Researcher: The target is a DUF4219 domain-containing protein from Peronospora matthiolae, possibly just one domain of it: MSPKNDSGFKVEPFDGSNYGLWSYKMKMYLMSKGLWGAIAGDETTSAAKEQQAHAAIVLNLRDSQLMHVIDSATAREAWGRLARFHHSHDMANRLC

The starting binder is an antibody Fv, numbered sequentially along each chain: VH: QVQLVQSGAEVKKPGSSVKVSCKSSGGSISKRAFSWVRQAPGQGLDWMGGIDLVYDTIAYAQKFQGRVTISADIFSNTAYMELNSLTSEDTAVYFCARGRLNNTAAGMDVWGQGTTVTVSS VL: QSALTQPPAVSGTPGQRVTISCSGSDSNIGDMYVNWYQQFPGTAPKLLIYSNNKRPSVVPDRFSGSKSGTSASLAISGLQSEDEAEYYCAAWDIYLQDAVFGGGTQLTVL

Predicted starting complex, target first:
Amino acid sequence: MSPKNDSGFKVEPFDGSNYGLWSYKMKMYLMSKGLWGAIAGDETTSAAKEQQAHAAIVLNLRDSQLMHVIDSATAREAWGRLARFHHSHDMANRLC
Amino acid sequence: QVQLVQSGAEVKKPGSSVKVSCKSSGGSISKRAFSWVRQAPGQGLDWMGGIDLVYDTIAYAQKFQGRVTISADIFSNTAYMELNSLTSEDTAVYFCARGRLNNTAAGMDVWGQGTTVTVSS
Amino acid sequence: QSALTQPPAVSGTPGQRVTISCSGSDSNIGDMYVNWYQQFPGTAPKLLIYSNNKRPSVVPDRFSGSKSGTSASLAISGLQSEDEAEYYCAAWDIYLQDAVFGGGTQLTVL
């Protein structure tokens, strides 16, 4: 399911293109739901909010991106794997 | 009030290993996260890794990957860190610290007294 | 070099307000929350600030934290002689998937 807020806003599922735009929109979505603390390191993040953040990220991934995060235990781990992979991909493109 | 009590100082030879214990008193380690942080003489703090007992995950800092093993025993209420292939550069005070739930990088609110490990020939 | 950069030393006089800066990057301070620790010689660090600007209940309100962009700041108002210590900023780094510390700042109270 694409995440969206009460105003009908949604984030298009990530297929591997335009990571910068997708991650920005996904961050804004998580912030709007009070879930960004799970990634940013808020010590008050409940288990429920952790699960909601993790699910929101993973369910917004097309199958081609799911393989990067399939064994992640937390939202922060999943977010980090996507960031690292797409940073490495961006570095390779820039160098070439 | 929760306290973390670490095992005593150790003197080690290069090439050996050390295992430091961190026993929690006044609170269970279950549903908590713990970090290991070391500090060489006159130097800053250096995160080695941590264990999250909520999600049963372990993370190691890149520079210690392959040499460090972190574990915990809920029955004895004790966390452990073992560092292998010691060199003189591993001479430091080793701290355990308790983080908040699911948050090994977030605030470490209870710290052990530290364990001095000296590696000399 | 530490992933987070702090001045090695700052000083102040009793009653003064001092600040300690911490500079990082988008992968740590930019996206992640910042914590601050106080350490006296021969002792373990103590948590002063978490989640950028929150204090544990045992920490006096004259300690405050803030963050702007990829930089963070610890402020100490009403400086006291017992504040003489080493101060560290810390954050998670999303690329490294490690906790990173600043190099530390020695505060001297003159």
């Amino acid at each position: 399911m694409s995440p969206k807020n009460d105003s009908g806003f949604k984030v298009e599922p990530f297929d591997g293109s335009n990571y910068g735009l997708w991650s920005y929109k996904m961050k804004m979505y998580l912030m709007s739901k009070g879930l960004w603390g799970a990634i940013a390191g808020d010590e008050t993040t409940s288990a429920a909010k952790e699960q909601q953040a993790h699910a929101a990220i993973v369910l917004n991934l097309r199958d081609s991106q799911l393989m990067h995060v399939i064994d992640s235990a937390t939202a922060r781990e999943a977010w980090g794997r996507l960031a690292r992979f797409h940073h490495s991909h961006d570095m390779a493109n820039r160098l070439c | 009030q929760v306290q973390l009590v670490q095992s005593g100082a150790e003197v080690k030879k290069p090439g050996s290993s050390v295992k430091v214990s961190c026993k929690s008193s006044g609170g269970s380690i279950s549903k908590r996260a713990f970090s290991w942080v070391r500090q060489a003489p006159g130097q800053g703090l250096d995160w080695m890794g941590g264990i999250d007992l909520v999600y049963d995950t372990i993370a190691y800092a890149q520079k210690f990957q392959g040499r460090v093993t972190i574990s915990a025993d809920i029955f004895s209420n004790t966390a452990y860190m073992e560092l292998n292939s010691l060199t003189s550069e591993d001479t430091a005070v080793y701290f355990c610290a308790r983080g908040r739930l699911n948050n090994t990088a977030a605030g470490m609110d209870v710290w052990g007294q530290g364990t001095t490990v000296t590696v000399s020939s | 070099q530490s992933a987070l950069t702090q001045p090695p030393a700052v000083s102040g006089t009793p009653g003064q307000r001092v600040t300690i800066s911490c500079s990082g990057s988008d992968s740590n301070i930019g996206d992640m929350y910042v914590n601050w620790y106080q350490q006296f010689p021969g002792t373990a660090p103590k948590l002063l600030i978490y989640s950028n600007n929150k204090r544990p209940s045992v920490v006096p309100d004259r300690f405050s934290g803030s963050k702007s962009g990829t930089s963070a700041s610890l402020a100490i108002s009403g400086l006291q002689s017992e504040d003489e210590a080493e101060y560290y900023c810390a954050a998670w780094d999303i690329y490294l998937q490690d906790a990173v510390f600043g190099g530390g700042t020695q505060l001297t109270v003159l």

Where does it sit?

Modeller: On a mostly helical surface and the loop at target G41 to E43. The light chain reaches target K27, A40, R76 and R84, while the heavy chain meets E43, E50 and T74. Every structure and effect here is computed by prediction, not measured. Each variant is compared with the reference, the best design so far.

Researcher: Take heavy R to Y at position 32, in CDR-H1, with heavy G to L at position 99, in CDR-H3. Neither old residue has a steady target contact. Does predicted binding improve, suffer or hold?

Modeller: It likely suffers badly, and no reliable pose emerges. The larger side chain at 99 may distort the loop, but the mutations cannot be separated.

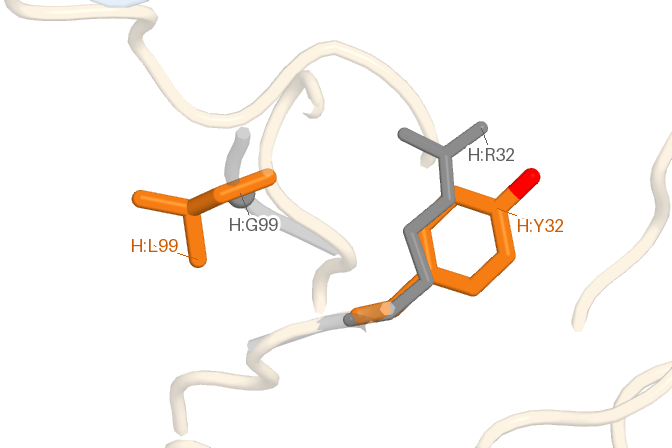
Heavy G to L at position 99 and R to Y at position 32, overlaid on the earlier pose with no target residue close enough to draw; close-ups show old side chains gray, new ones orange and target residues blue. Each close-up shows one of several predicted models, with close polar atoms joined by dashes; the discussion ignores those that don't recur across predictions.

Researcher: Heavy N102 grazes target T45 and R76, and light framework Y50 packs against E43. What is the net effect of heavy N to F at position 102 with light Y to D at position 50?

Modeller: A large predicted loss, with no dependable pose. Aspartate could repel E43, or the phenyl ring may not fit.

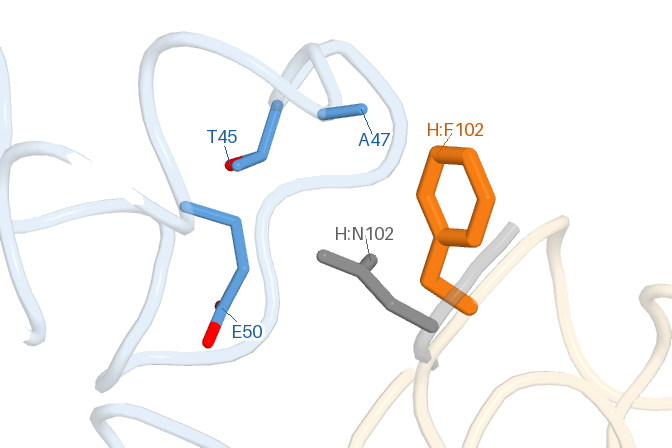
Heavy N to F at position 102, with target T45, A47 and E50.

Researcher: Light Y33, in CDR-L1, has a backbone-to-backbone hydrogen bond with target A40 and lies against A40, G41 and D42. Does Y to F at position 33 weaken the interaction?

Modeller: No, it is predicted to be essentially unaffected. The backbone bond and packing against A40 and D42 remain, though the G41 contact goes and light Y95 leaves A83. The hydroxyl seems dispensable.

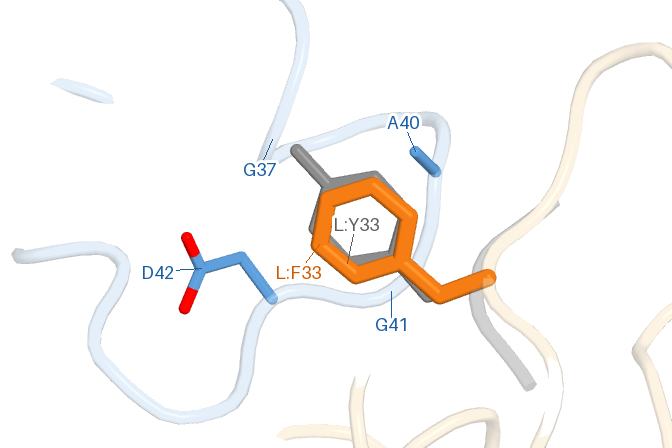
Light Y to F at position 33, with target G37, A40, G41 and D42.

Researcher: Heavy G107 brushes target E43, and light M32 rests on I39 and A40. A colleague thinks heavy G to Y at position 107 with light M to E at position 32 binds more poorly. True?

Modeller: Yes, far more poorly in the prediction, which finds no convincing pose. A charge would suit that hydrophobic patch badly, though tyrosine could equally crowd CDR-H3.

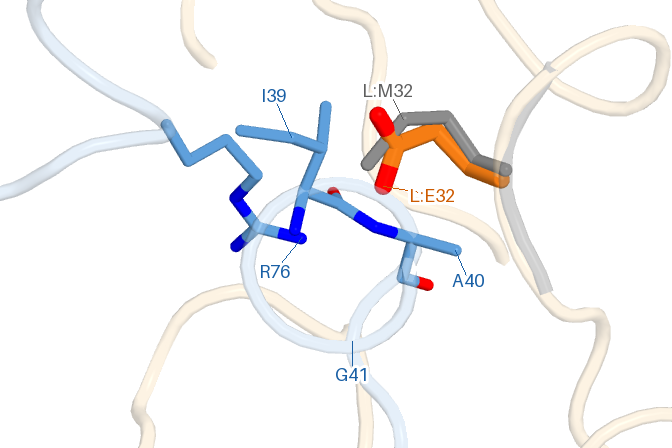
Light M to E at position 32, with target I39, A40, G41 and R76.

Researcher: Heavy A33 has no stable contact, while heavy A106 touches target E43. Estimate the effect of A to V at position 33 with A to G at position 106.

Modeller: Binding likely holds. V33 stays out of contact, G106 only grazes target G41, and light Q97 leaves R84. The methyl at 106 apparently matters little.

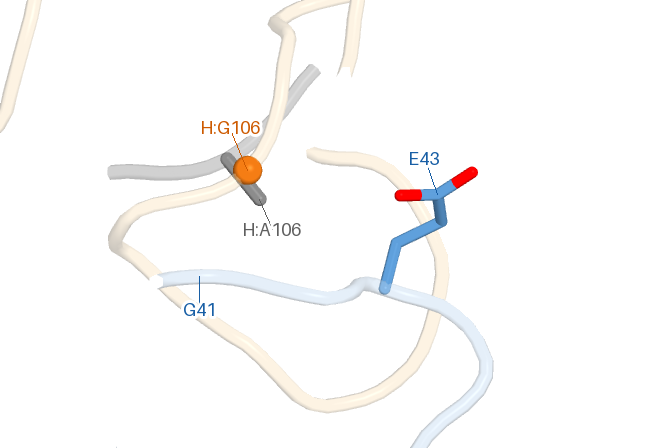
Heavy A to G at position 106, with target G41 and E43.

Researcher: Light K54, in CDR-L2, hardly reaches target D42. What is the net effect of K to T at position 54?

Modeller: Essentially none is predicted. Threonine makes no lasting contact, and the lysine is probably too peripheral to profit from D42's charge.

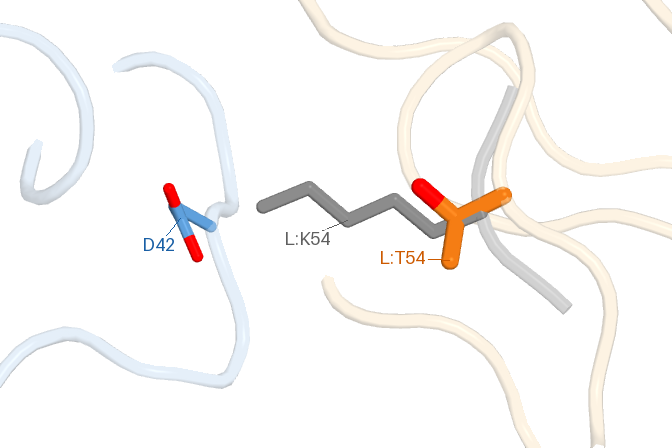
Light K to T at position 54, with target D42.

Researcher: Light Y33 still lies along target A40 to D42, and light Q97, in CDR-L3, leans on R84. Does Y to F at position 33 with Q to D at position 97 weaken the interaction?

Modeller: No, it is predicted to tighten, and this becomes the reference. F33 keeps the A40 backbone bond, D97 forms a salt bridge with R84, and light I94 gains a backbone hydrogen bond to R84. Since F33 alone is neutral, the gain probably comes from position 97.

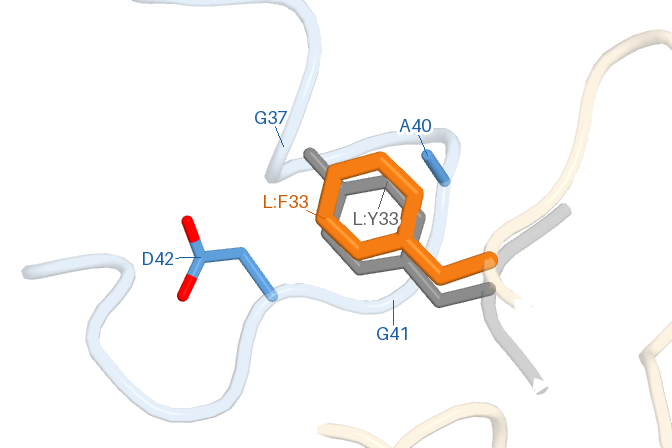
Light Y to F at position 33, with target G37, A40, G41 and D42.

Researcher: Light F33 now bonds to target A40 and packs against A40 and D42. My colleague expects F to G at position 33 to bind more poorly. Do you?

Modeller: Yes, predicted binding falls sharply and the pose becomes uncertain. Glycine could still make the backbone bond, so the ring shared by tyrosine and phenylalanine seems to matter, covering the target loop or bracing CDR-L1.

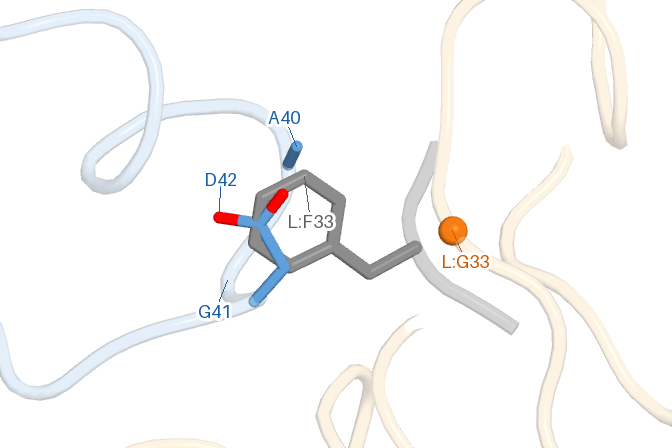
Light F to G at position 33, with target A40, G41 and D42.

Researcher: Light D97 has that salt bridge to target R84. What is your estimate for D to G at position 97?

Modeller: Binding is likely maintained. Glycine scarcely reaches R84, light G30 loses its backbone bond to K27, and light F33 picks up G41. The salt bridge therefore looks optional; perhaps a small residue here simply lets CDR-L3 settle.

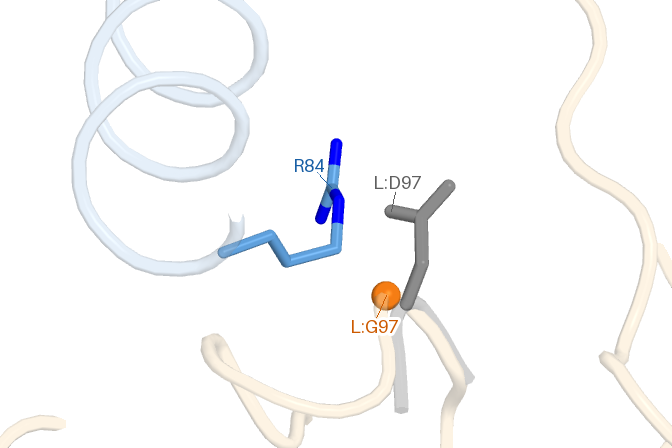
Light D to G at position 97, with target R84.

Researcher: Heavy L101 skims target E43, and light Y50 packs against it. What is the net effect of heavy L to G at position 101 with light Y to V at position 50?

Modeller: A predicted gain, giving a new reference. Both keep similar contacts with E43, while heavy N103 gains a hydrogen bond to the backbone of target A38. Less bulk may let CDR-H3 seat better, but neither mutation can claim the credit alone.

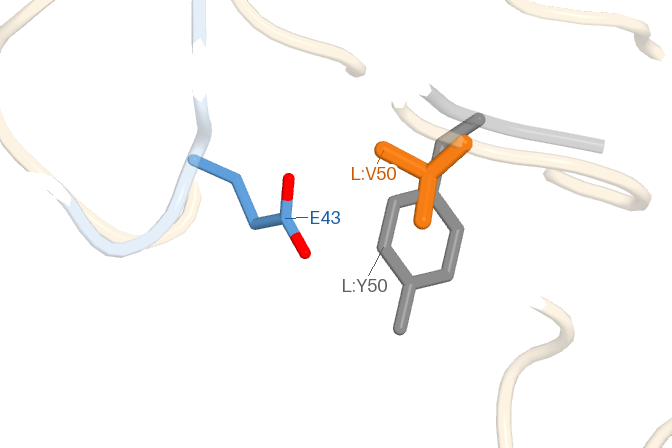
Light Y to V at position 50, with target E43.

Researcher: Heavy Y55, in CDR-H2, rests on target A73 and T74, and heavy N103 hydrogen-bonds to A38 and R76. Does Y to F at position 55 with N to L at position 103 weaken the interaction?

Modeller: Yes, the prediction is weaker. F55 meets A47, E50 and T74, but L103 only brushes G41 and R76. Heavy T104 and A105 lose R76 and light F33 loses G37, although light Y95 gains a bond to H87. Leucine's side chain cannot hydrogen-bond, which plausibly contributes.

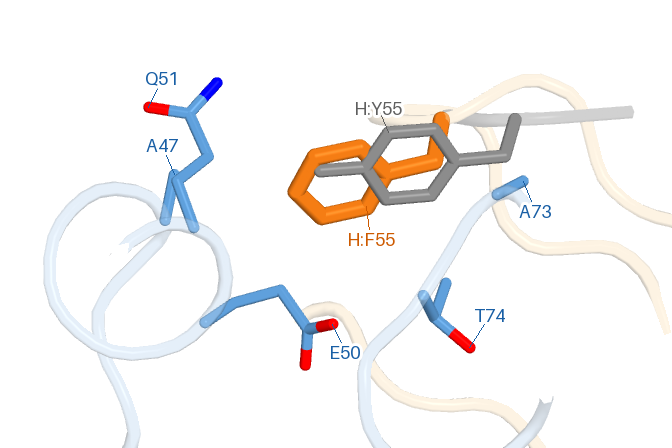
Heavy Y to F at position 55, with target A47, E50, Q51, A73 and T74.

Researcher: Light G30 bonds through its backbone to target K27, and light W92 lies against R76. Is my colleague right that G to S at position 30 with W to I at position 92 binds more poorly?

Modeller: Yes, predicted binding drops. S30 hardly touches K27. I92 still meets R76, but heavy T104 and A105 lose it, and heavy N103 loses A38. The broad tryptophan ring may position R76 for CDR-H3, though serine could share the blame.

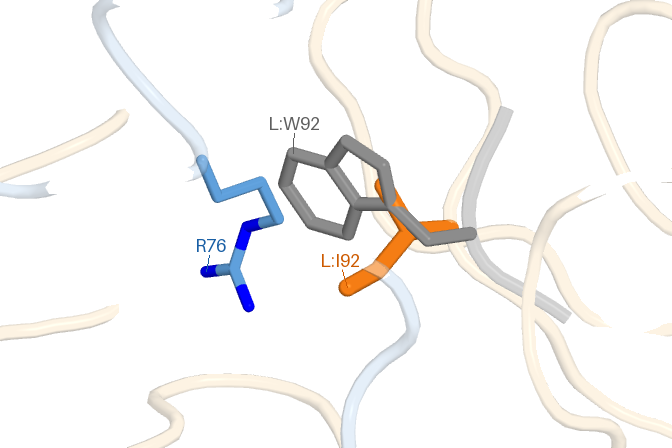
Light W to I at position 92, with target R76.

Researcher: Heavy Y55 covers target A73 and T74, and light D97 pairs with R84. Estimate heavy Y to D at position 55 with light D to N at position 97.

Modeller: Binding is likely much impaired. D55 retains only A73, and N97 trades the salt bridge for a hydrogen bond. Since glycine is tolerated at 97, I suspect position 55, which loses its ring and brings an acid near target E50.

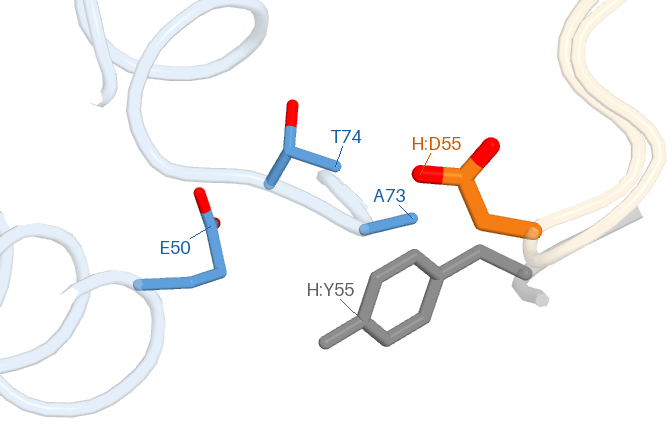
Heavy Y to D at position 55, with target E50, A73 and T74.

Researcher: Light D98 makes no steady target contact. What is the net effect of D to E at position 98?

Modeller: A predicted gain, and the reference now includes it. E98 makes no steady contact either, so the contacts leave this unexplained.

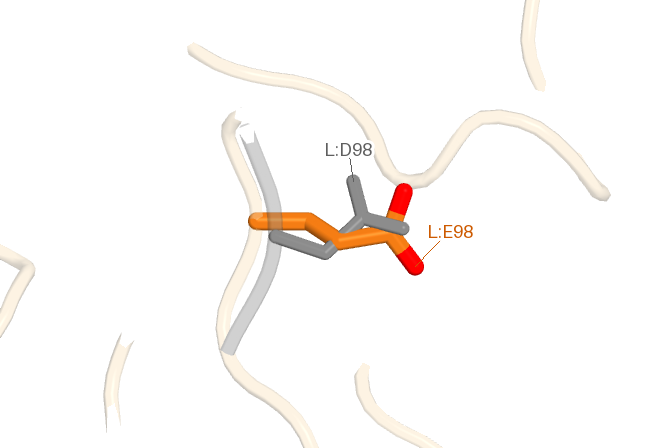
Light D to E at position 98, with no target residue close enough to draw.

Researcher: Light D97 still pairs with target R84. Does D to R at position 97 weaken the interaction?

Modeller: Yes, greatly, as modelled. Arginine finds a salt bridge with target E77 but sits near R81 and R84. Light I94 loses its R84 bond, light M32 leaves R76, and heavy N103 loses A38. Repulsion and bulk probably outweigh the new pairing.

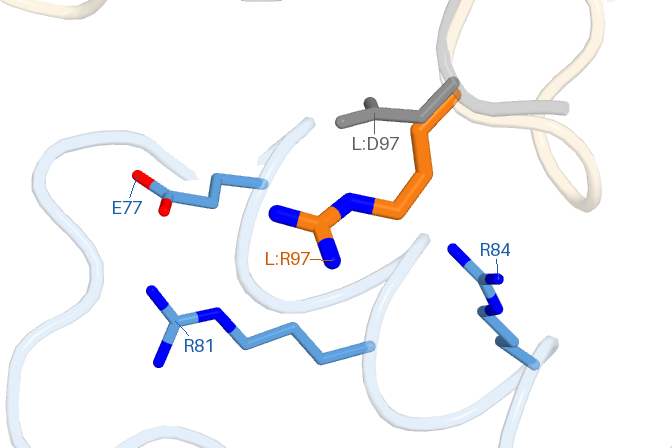
Light D to R at position 97, with target E77, R81 and R84.

Researcher: Heavy A105 sits against target R76. My colleague thinks A to Q at position 105 binds more poorly. Is that so?

Modeller: Yes, much more poorly by prediction. Glutamine touches G41 and hydrogen-bonds to R76, but heavy N103 loses its bonds to A38 and R76, and heavy T104 loses its bond to R76. The longer side chain seems to displace its neighbours.

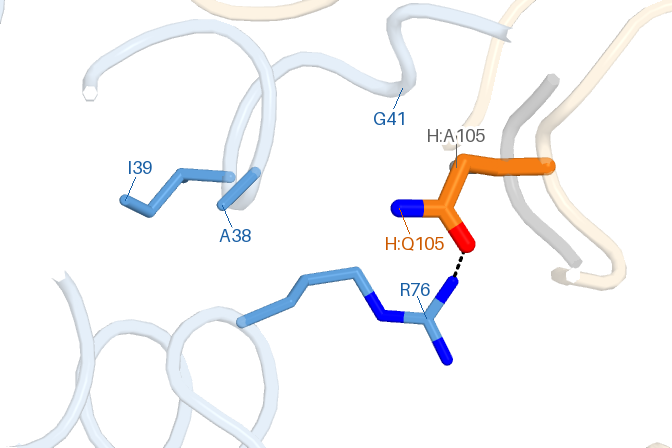
Heavy A to Q at position 105, with target A38, I39, G41 and R76.

Researcher: Heavy T57 lightly touches target A73 and E77. What do you estimate for T to M at position 57?

Modeller: Binding likely stays level. Methionine packs against E77 while light M32 loses R76. This edge position appears tolerant.

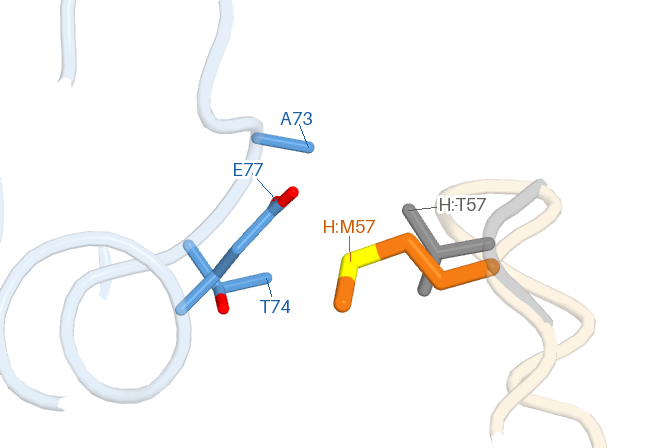
Heavy T to M at position 57, with target A73, T74 and E77.

Researcher: Heavy N103 bonds to target A38 and R76, and light D97 to R84. What is the net effect of heavy N to L at position 103 with light D to W at position 97?

Modeller: A large predicted loss. L103 has no stable contact, and W97 lies on R76 and E77 instead of R84. Heavy A105 loses R76, light S51 its bond to E43, and light I94 its contact with W79. Both lost hydrogen bonds and added bulk could be responsible.

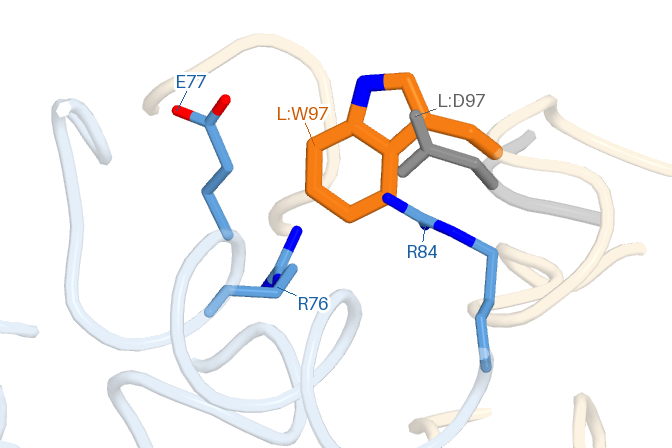
Light D to W at position 97, with target R76, E77 and R84.

Researcher: Which design is best overall?

Modeller: The one carrying heavy L to G at position 101 and, in the light chain, Y to F at position 33, Y to V at position 50, Q to D at position 97 and D to E at position 98. It has a confident modelled interface and is predicted to bind far better than the start: VH: QVQLVQSGAEVKKPGSSVKVSCKSSGGSISKRAFSWVRQAPGQGLDWMGGIDLVYDTIAYAQKFQGRVTISADIFSNTAYMELNSLTSEDTAVYFCARGRGNNTAAGMDVWGQGTTVTVSS VL: QSALTQPPAVSGTPGQRVTISCSGSDSNIGDMFVNWYQQFPGTAPKLLIVSNNKRPSVVPDRFSGSKSGTSASLAISGLQSEDEAEYYCAAWDIYLDEAVFGGGTQLTVL

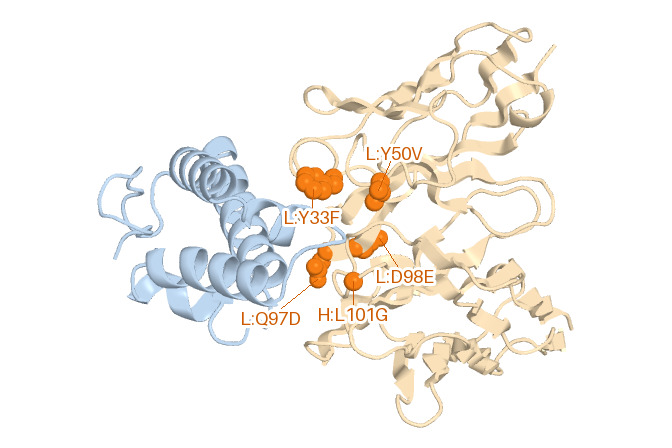
The whole final complex, with the target pale blue, the binder pale orange and side chains differing from the start as orange spheres.

Researcher: What does this target want from a binder?

Modeller: The predictions favor an aromatic ring at light 33, over target A40 to D42. Around target R76, they favor polar heavy N103 and T104 and a small residue at heavy 105. Near target R84, light 97 does best as aspartate or glycine. They also support keeping light M32, light W92 and the ring at heavy 55, and pairing heavy G101 with light V50, though that evidence comes from double mutations. Glutamate is favored at light 98, for reasons unclear.

Avoid stripping the ring from light 33, putting positive charge at light 97, or crowding CDR-H3. Less certainly, avoid acids at light 32, light 50 and heavy 55. In these predictions, a new contact is a poor trade when it disrupts the hydrogen bonds around target A38 and R76.